User: The target is septation protein SpoVG from unclassified Candidatus Omnitrophota.

Target sequence: MSKTMDIEVVDIRKINGEGNTRAFADLKVGEGLVVKGFTVMLGKRGVFVNMPRKVTKDGKWFDVVTPANEIIKRQIEEKVLEAYDRETDGVKN

Starting nanobody: QLQLVESGGGLVQAGGSMRLSCAASRNIYKDRMGWHRQAPGKQRELVAKIFLGTIDYADSVKGRFTISRDNTKNTVYLQMNSLKVEDTAVYYCAARDLDSPESYWGQGTQVTVSS

A model of the two together, with the target as the first chain:
Amino acid sequence: MSKTMDIEVVDIRKINGEGNTRAFADLKVGEGLVVKGFTVMLGKRGVFVNMPRKVTKDGKWFDVVTPANEIIKRQIEEKVLEAYDRETDGVKN
Amino acid sequence: QLQLVESGGGLVQAGGSMRLSCAASRNIYKDRMGWHRQAPGKQRELVAKIFLGTIDYADSVKGRFTISRDNTKNTVYLQMNSLKVEDTAVYYCAARDLDSPESYWGQGTQVTVSS
């Protein structure tokens, strides 16, 4: 039985622009790490969350943090999207 | 585009229970889903909302009503327990896309609680 991970969104920063990136998020993992640079992206099938990524000199992207399984991946996405929703609602109502 | 269809309303005695359903025409996993109600002579009010793992209730229904969803059926539910006459209203299902200001509404289902 897979368990969830102790994670908390500790910062979320909405981006106002014309690109597909809607926000950055930083996550506290357990008591020991803050992982920075998760992104909320707008895709064809709605919003989704990318892991922190780097770009090579050749312009290719790769993830620097990878969830260990689909349960953790879904947990990360849900936590980030819940925080994103709260940020847009909490600003004006 | 999103179509919402409520069902499950009707007449129930005070103290009774009723479950409302809201069927959506597409996947609603990442949508803000909610139930609203409008009693005669009153403004429409939020009853419950659900987005992923976050659920909120109006104070007047907290502890008595439960919102839930089944993403495999694209359906949101409102379980209403310990019903009171003041819960009598038309209940509306609503959805809002996370990245858009558009709201979608069902046509409503009547709930009547008799003493």

Expert: All structures and binding outcomes here are computational predictions, and none has been measured.

User: Numbering each chain sequentially, how does the nanobody fare with Y29Q+K49Y+T54K?

Expert: It ranks worse than the start, which remains the parent, the best design so far. In the parent, Y29 packs against and hydrogen-bonds to target E78, T54 hydrogen-bonds to target E82, and K49 grazes target D89. The candidate has no reliable pose, so disruption of those bonds is only a possible explanation.

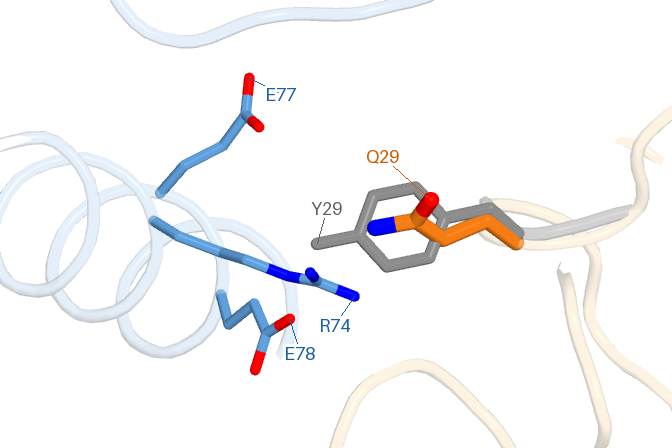
Y29Q is laid onto the parent's pose near target R74, E77 and E78, with the old side chain gray, the new orange and target residues blue. Throughout, dashed lines are the polar contacts of just the one model drawn; the text goes by what most predictions agree on, which may be fewer bonds.

User: What about R32L+L98G?

Expert: This candidate scores below the parent. Binder R32 forms a salt bridge with target D85 and a hydrogen bond with T88, while binder L98 nestles against target V47, L81, Y84 and D85. The new contacts are uncertain, but leucine cannot supply the charge, and glycine probably leaves a gap.

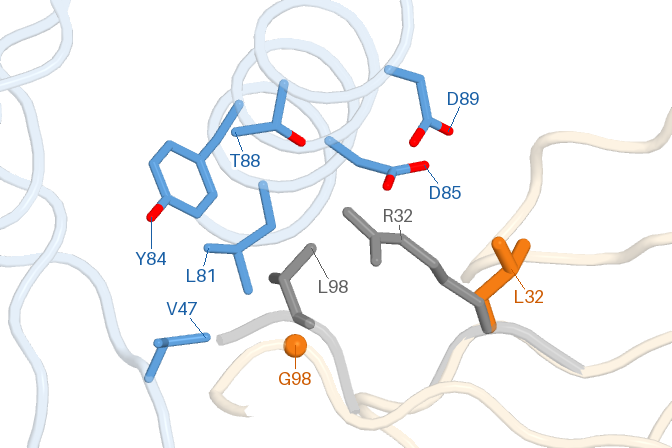
L98G and R32L are overlaid on the parent's pose beside target V47, L81, D85 and T88.

User: How does Y29R+F51K do?

Expert: The pair is predicted to be deleterious. It removes aromatic rings that rest on the target helix, Y29 against target E78 and F51 against target L81, E82 and D85. Positive charge may be a poor replacement for that packing even on an acidic surface, though no dependable pose confirms this.

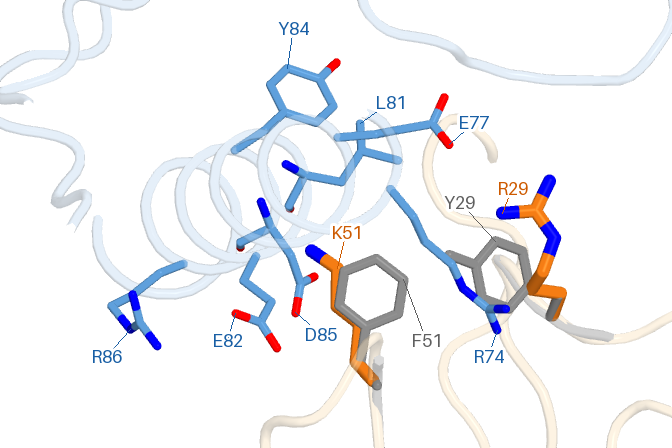
F51K and Y29R appear on the parent's pose with target R74, E77, L81, E82 and D85.

User: And Y29F+K30E+G53E?

Expert: It ranks worse, and its placement is unresolved. Y29F removes the hydroxyl available to target E78. K30E reverses a charge that pairs with target E77, and G53E adds an acid where the binder backbone bonds to target E82. Repulsion is plausible, but the effects cannot be separated.

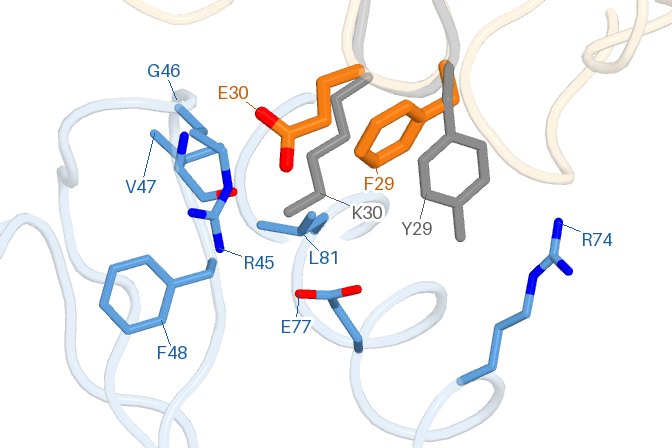
K30E and Y29F are superimposed on the parent's pose near target V47, R74, E77 and L81.

User: What happens with G53P+L98N?

Expert: The candidate scores below the parent. Proline lacks the backbone NH that G53 probably donates to target E82, and asparagine puts a polar group where L98 meets target V47, L81 and Y84. Either could hurt, although there is no trustworthy pose to check.

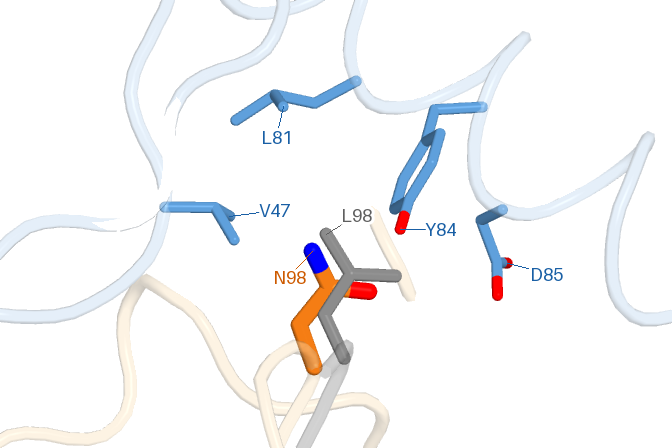
L98N is placed on the parent's pose among target V47, L81, Y84 and D85.

User: How about R32G+K49L?

Expert: These substitutions are predicted to be deleterious together. R32G deletes the side chain that bonds to target D85 and T88, while K49L removes a positive charge near target D89. The candidate's geometry is uncertain, but it presumably complements this acidic patch less well.

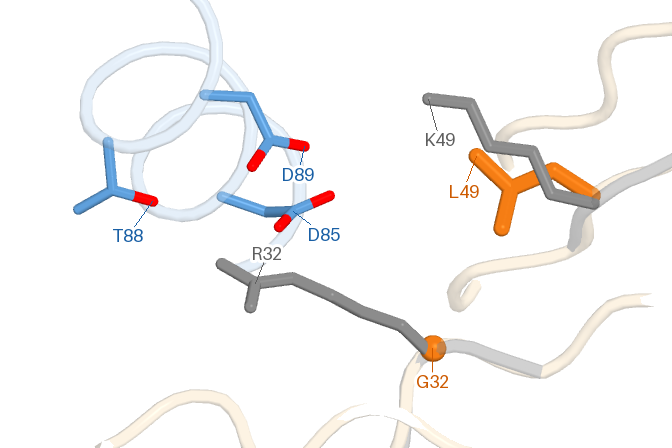
R32G and K49L are laid onto the parent's pose beside target D85, T88 and D89.

User: What does T54S+S100E do?

Expert: It ranks worse, with no reliable pose. Serine could in principle keep T54's hydrogen bonds to target E82, and binder S100 has no persistent target contact to lose. The contacts do not explain this result.

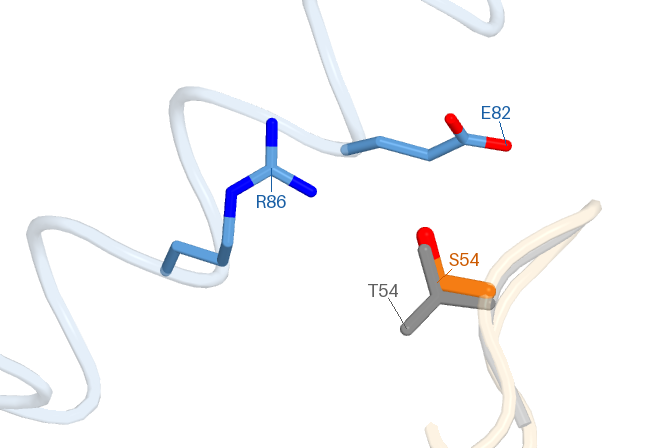
T54S is shown with target E82 and R86.

User: Where does Y29G+R32Q+L52Q land?

Expert: It scores below the parent, which is still the starting design. The substitutions remove the ring against target E78, the charge paired with target D85, and the leucine lying across target E78, L81 and E82. No clear pose emerges, and any of these losses could contribute.

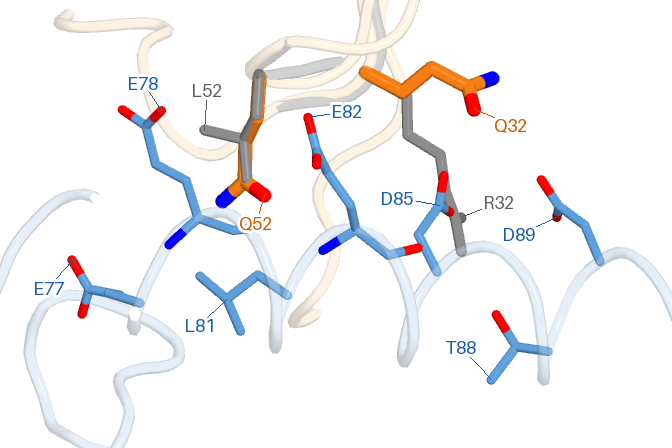
R32Q and L52Q are overlaid on the parent's pose near target E78, L81, E82 and D85.

User: And G53K+T54H?

Expert: This candidate ranks better and becomes the parent. K53 keeps the backbone hydrogen bond to target E82 and adds a salt bridge to target E78. H54 only brushes target E82 and R86, giving up threonine's hydrogen bonds.

Elsewhere, binder R32 gains packing with target D89, binder L46 meets target N93, and binder K49 bonds to the backbone of target V91, while binder L52 leaves target L81. The gains may outweigh the losses, but neither substitution can be credited alone.

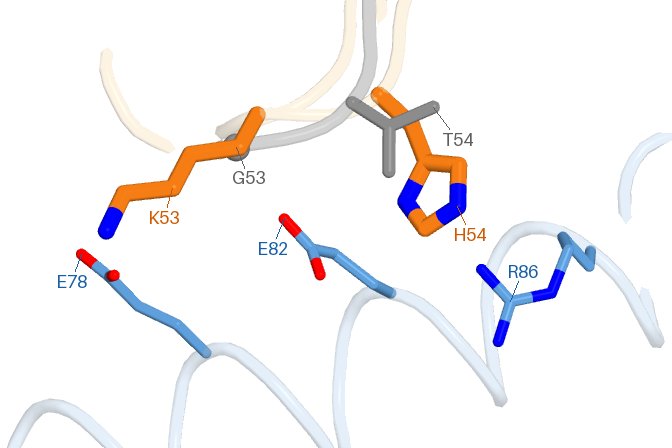
T54H and G53K are shown beside target E78, E82 and R86.

User: How does D31Y+H54S compare?

Expert: It ranks worse than the new parent. Neither residue at binder position 31 makes steady contact, and S54 skims target E82 and R86 as histidine does. The cost may be indirect: binder R32 gains a salt bridge to target D89 but loses its bond to T88, while binder R96 and Y57 lose their bonds to target D89 and N93, respectively.

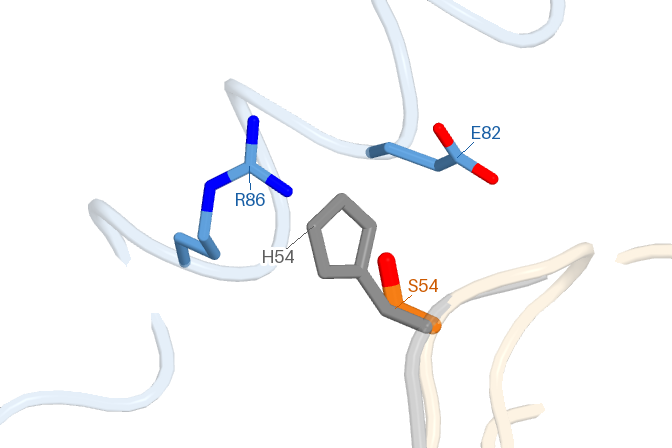
H54S appears with target E82 and R86.

User: What about L52I+K53H+S103T?

Expert: The combination is predicted to be beneficial and is carried forward. I52 covers target E78 and E82 as leucine does. H53 trades the salt bridge with target E78 for a side-chain hydrogen bond to E82, keeping the backbone bond. Binder position 103 has no steady contact either way. Binder H54 now leans on target R86, and binder D99 leaves target V47. A closer fit around target E82 may account for the gain.

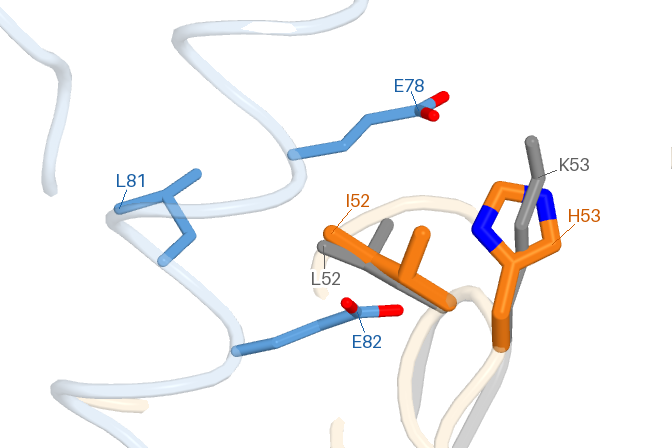
L52I and K53H are drawn against target E78, L81 and E82.

User: How does R32Y+H53K+L98K fare?

Expert: It scores far below the parent and cannot be placed with confidence. Tyrosine cannot reproduce R32's salt bridge to target D85, and L98K brings charge against target V47 and Y84. Because K53 occurs in an earlier parent, the other substitutions are the likelier causes.

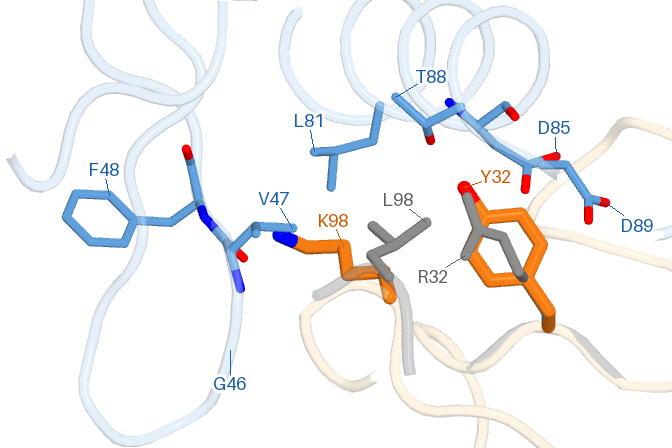
R32Y and L98K are set on the parent's pose near target V47, L81, D85 and T88.

User: And Y57Q+L98H?

Expert: This pair ranks far worse, with no dependable pose. Binder Y57 bonds to target N93 through its backbone, which glutamine could also do. Suspicion therefore falls on the more polar histidine replacing leucine against target V47, Y84 and D85, though its effect is not isolated.

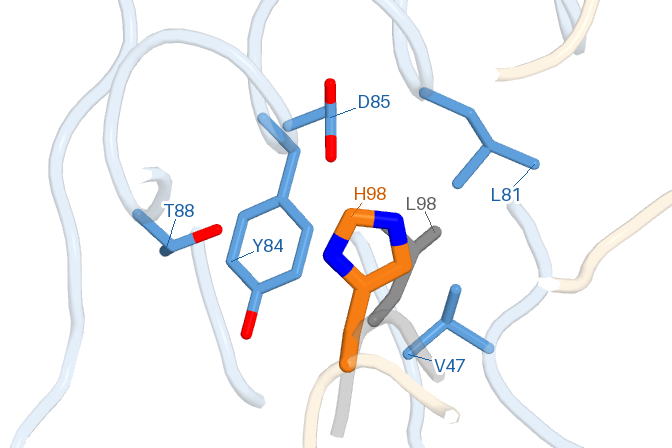
L98H is shown among target V47, L81, Y84, D85 and T88.

User: What does I52L+H54T give?

Expert: It scores above the parent and replaces it. Both positions return to their starting residues. L52 keeps the packing with target E78 and E82, while T54 retains the backbone bond to target E82 and exchanges histidine's contact with target R86 for a side-chain hydrogen bond to E82. A hydroxyl suits that carboxylate, although leucine's shape may also help.

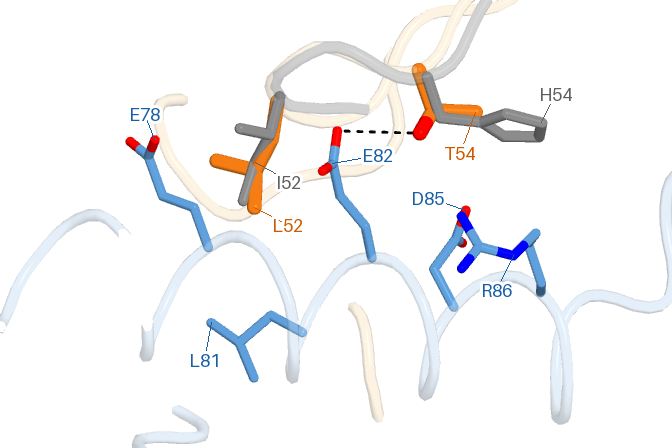
I52L and H54T appear beside target E78, L81, E82 and R86.

User: How about T54V+R96L?

Expert: It is predicted to be strongly deleterious. V54 still touches target E82 but loses threonine's hydrogen bonds. L96 makes no steady contact, whereas R96 pairs with target D89 and rests against V91. Binder K49 and Y57 also lose their bonds to target V91 and N93, suggesting a looser modelled hold on the target's tail.

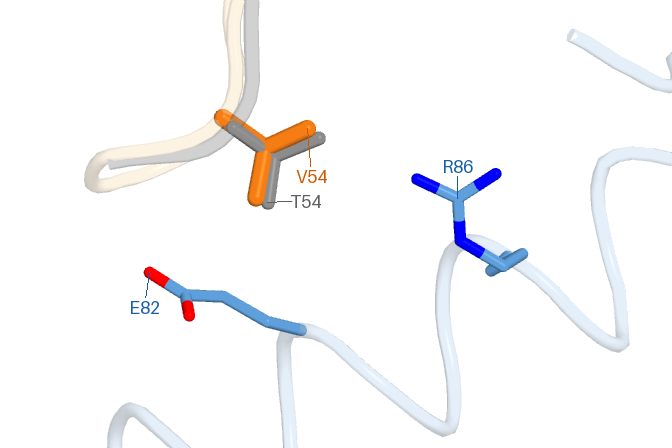
T54V is drawn with target E82 and R86.

User: And K30L+R32L?

Expert: The candidate ranks far worse than the parent. Binder K30 forms a salt bridge with target E77 and bonds to the backbone of target V47, while binder R32 engages target D85 and T88. The new pose is uncertain, but leucine side chains can make none of these polar interactions, which probably explains the drop.

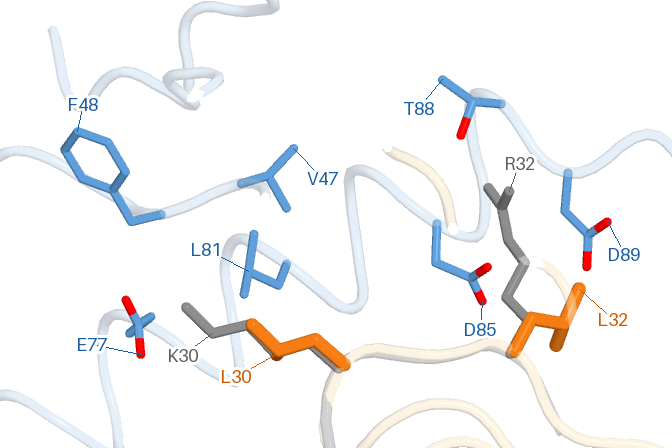
K30L and R32L are laid onto the parent's pose near target V47, E77, D85 and T88.

User: Which design ranks best overall, and what does this target want from a binder?

Expert: The best is the parent that results from I52L+H54T: QLQLVESGGGLVQAGGSMRLSCAASRNIYKDRMGWHRQAPGKQRELVAKIFLHTIDYADSVKGRFTISRDNTKNTVYLQMNSLKVEDTAVYYCAARDLDSPETYWGQGTQVTVSS

Its net difference from the start is G53H+S103T. It ranks far better than the start, with a moderately confident predicted interface. Here H53 hydrogen-bonds to target E78 and, through its backbone, to E82. That makes it a likelier contributor than T103, though no candidate separates them.

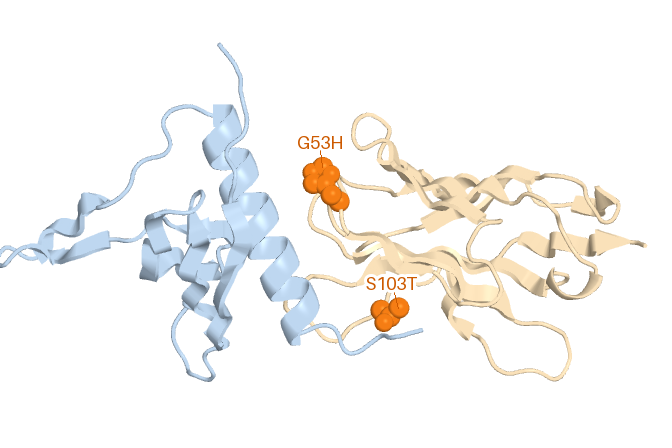
The whole final complex shows the target in pale blue, the binder in pale orange, and the G53H and S103T side chains as orange spheres.

The predictions favor positive charges matched to the target's acidic helix and tail: binder K30 with target E77, binder R32 with target D85, and binder K49 and R96 with target D89. They also favor hydrogen-bond donors facing target E78 and E82, supplied by binder Y29, H53 and T54. Aromatic F51 and aliphatic L52 in the binder cover the helix, while binder L98 provides nonpolar packing against target V47 and Y84.

Candidates rank worse when they remove those positive charges, add acids near the acidic helix, or replace binder L98 with glycine or a polar or charged residue. Since every candidate combines substitutions, these preferences for individual positions remain inferences.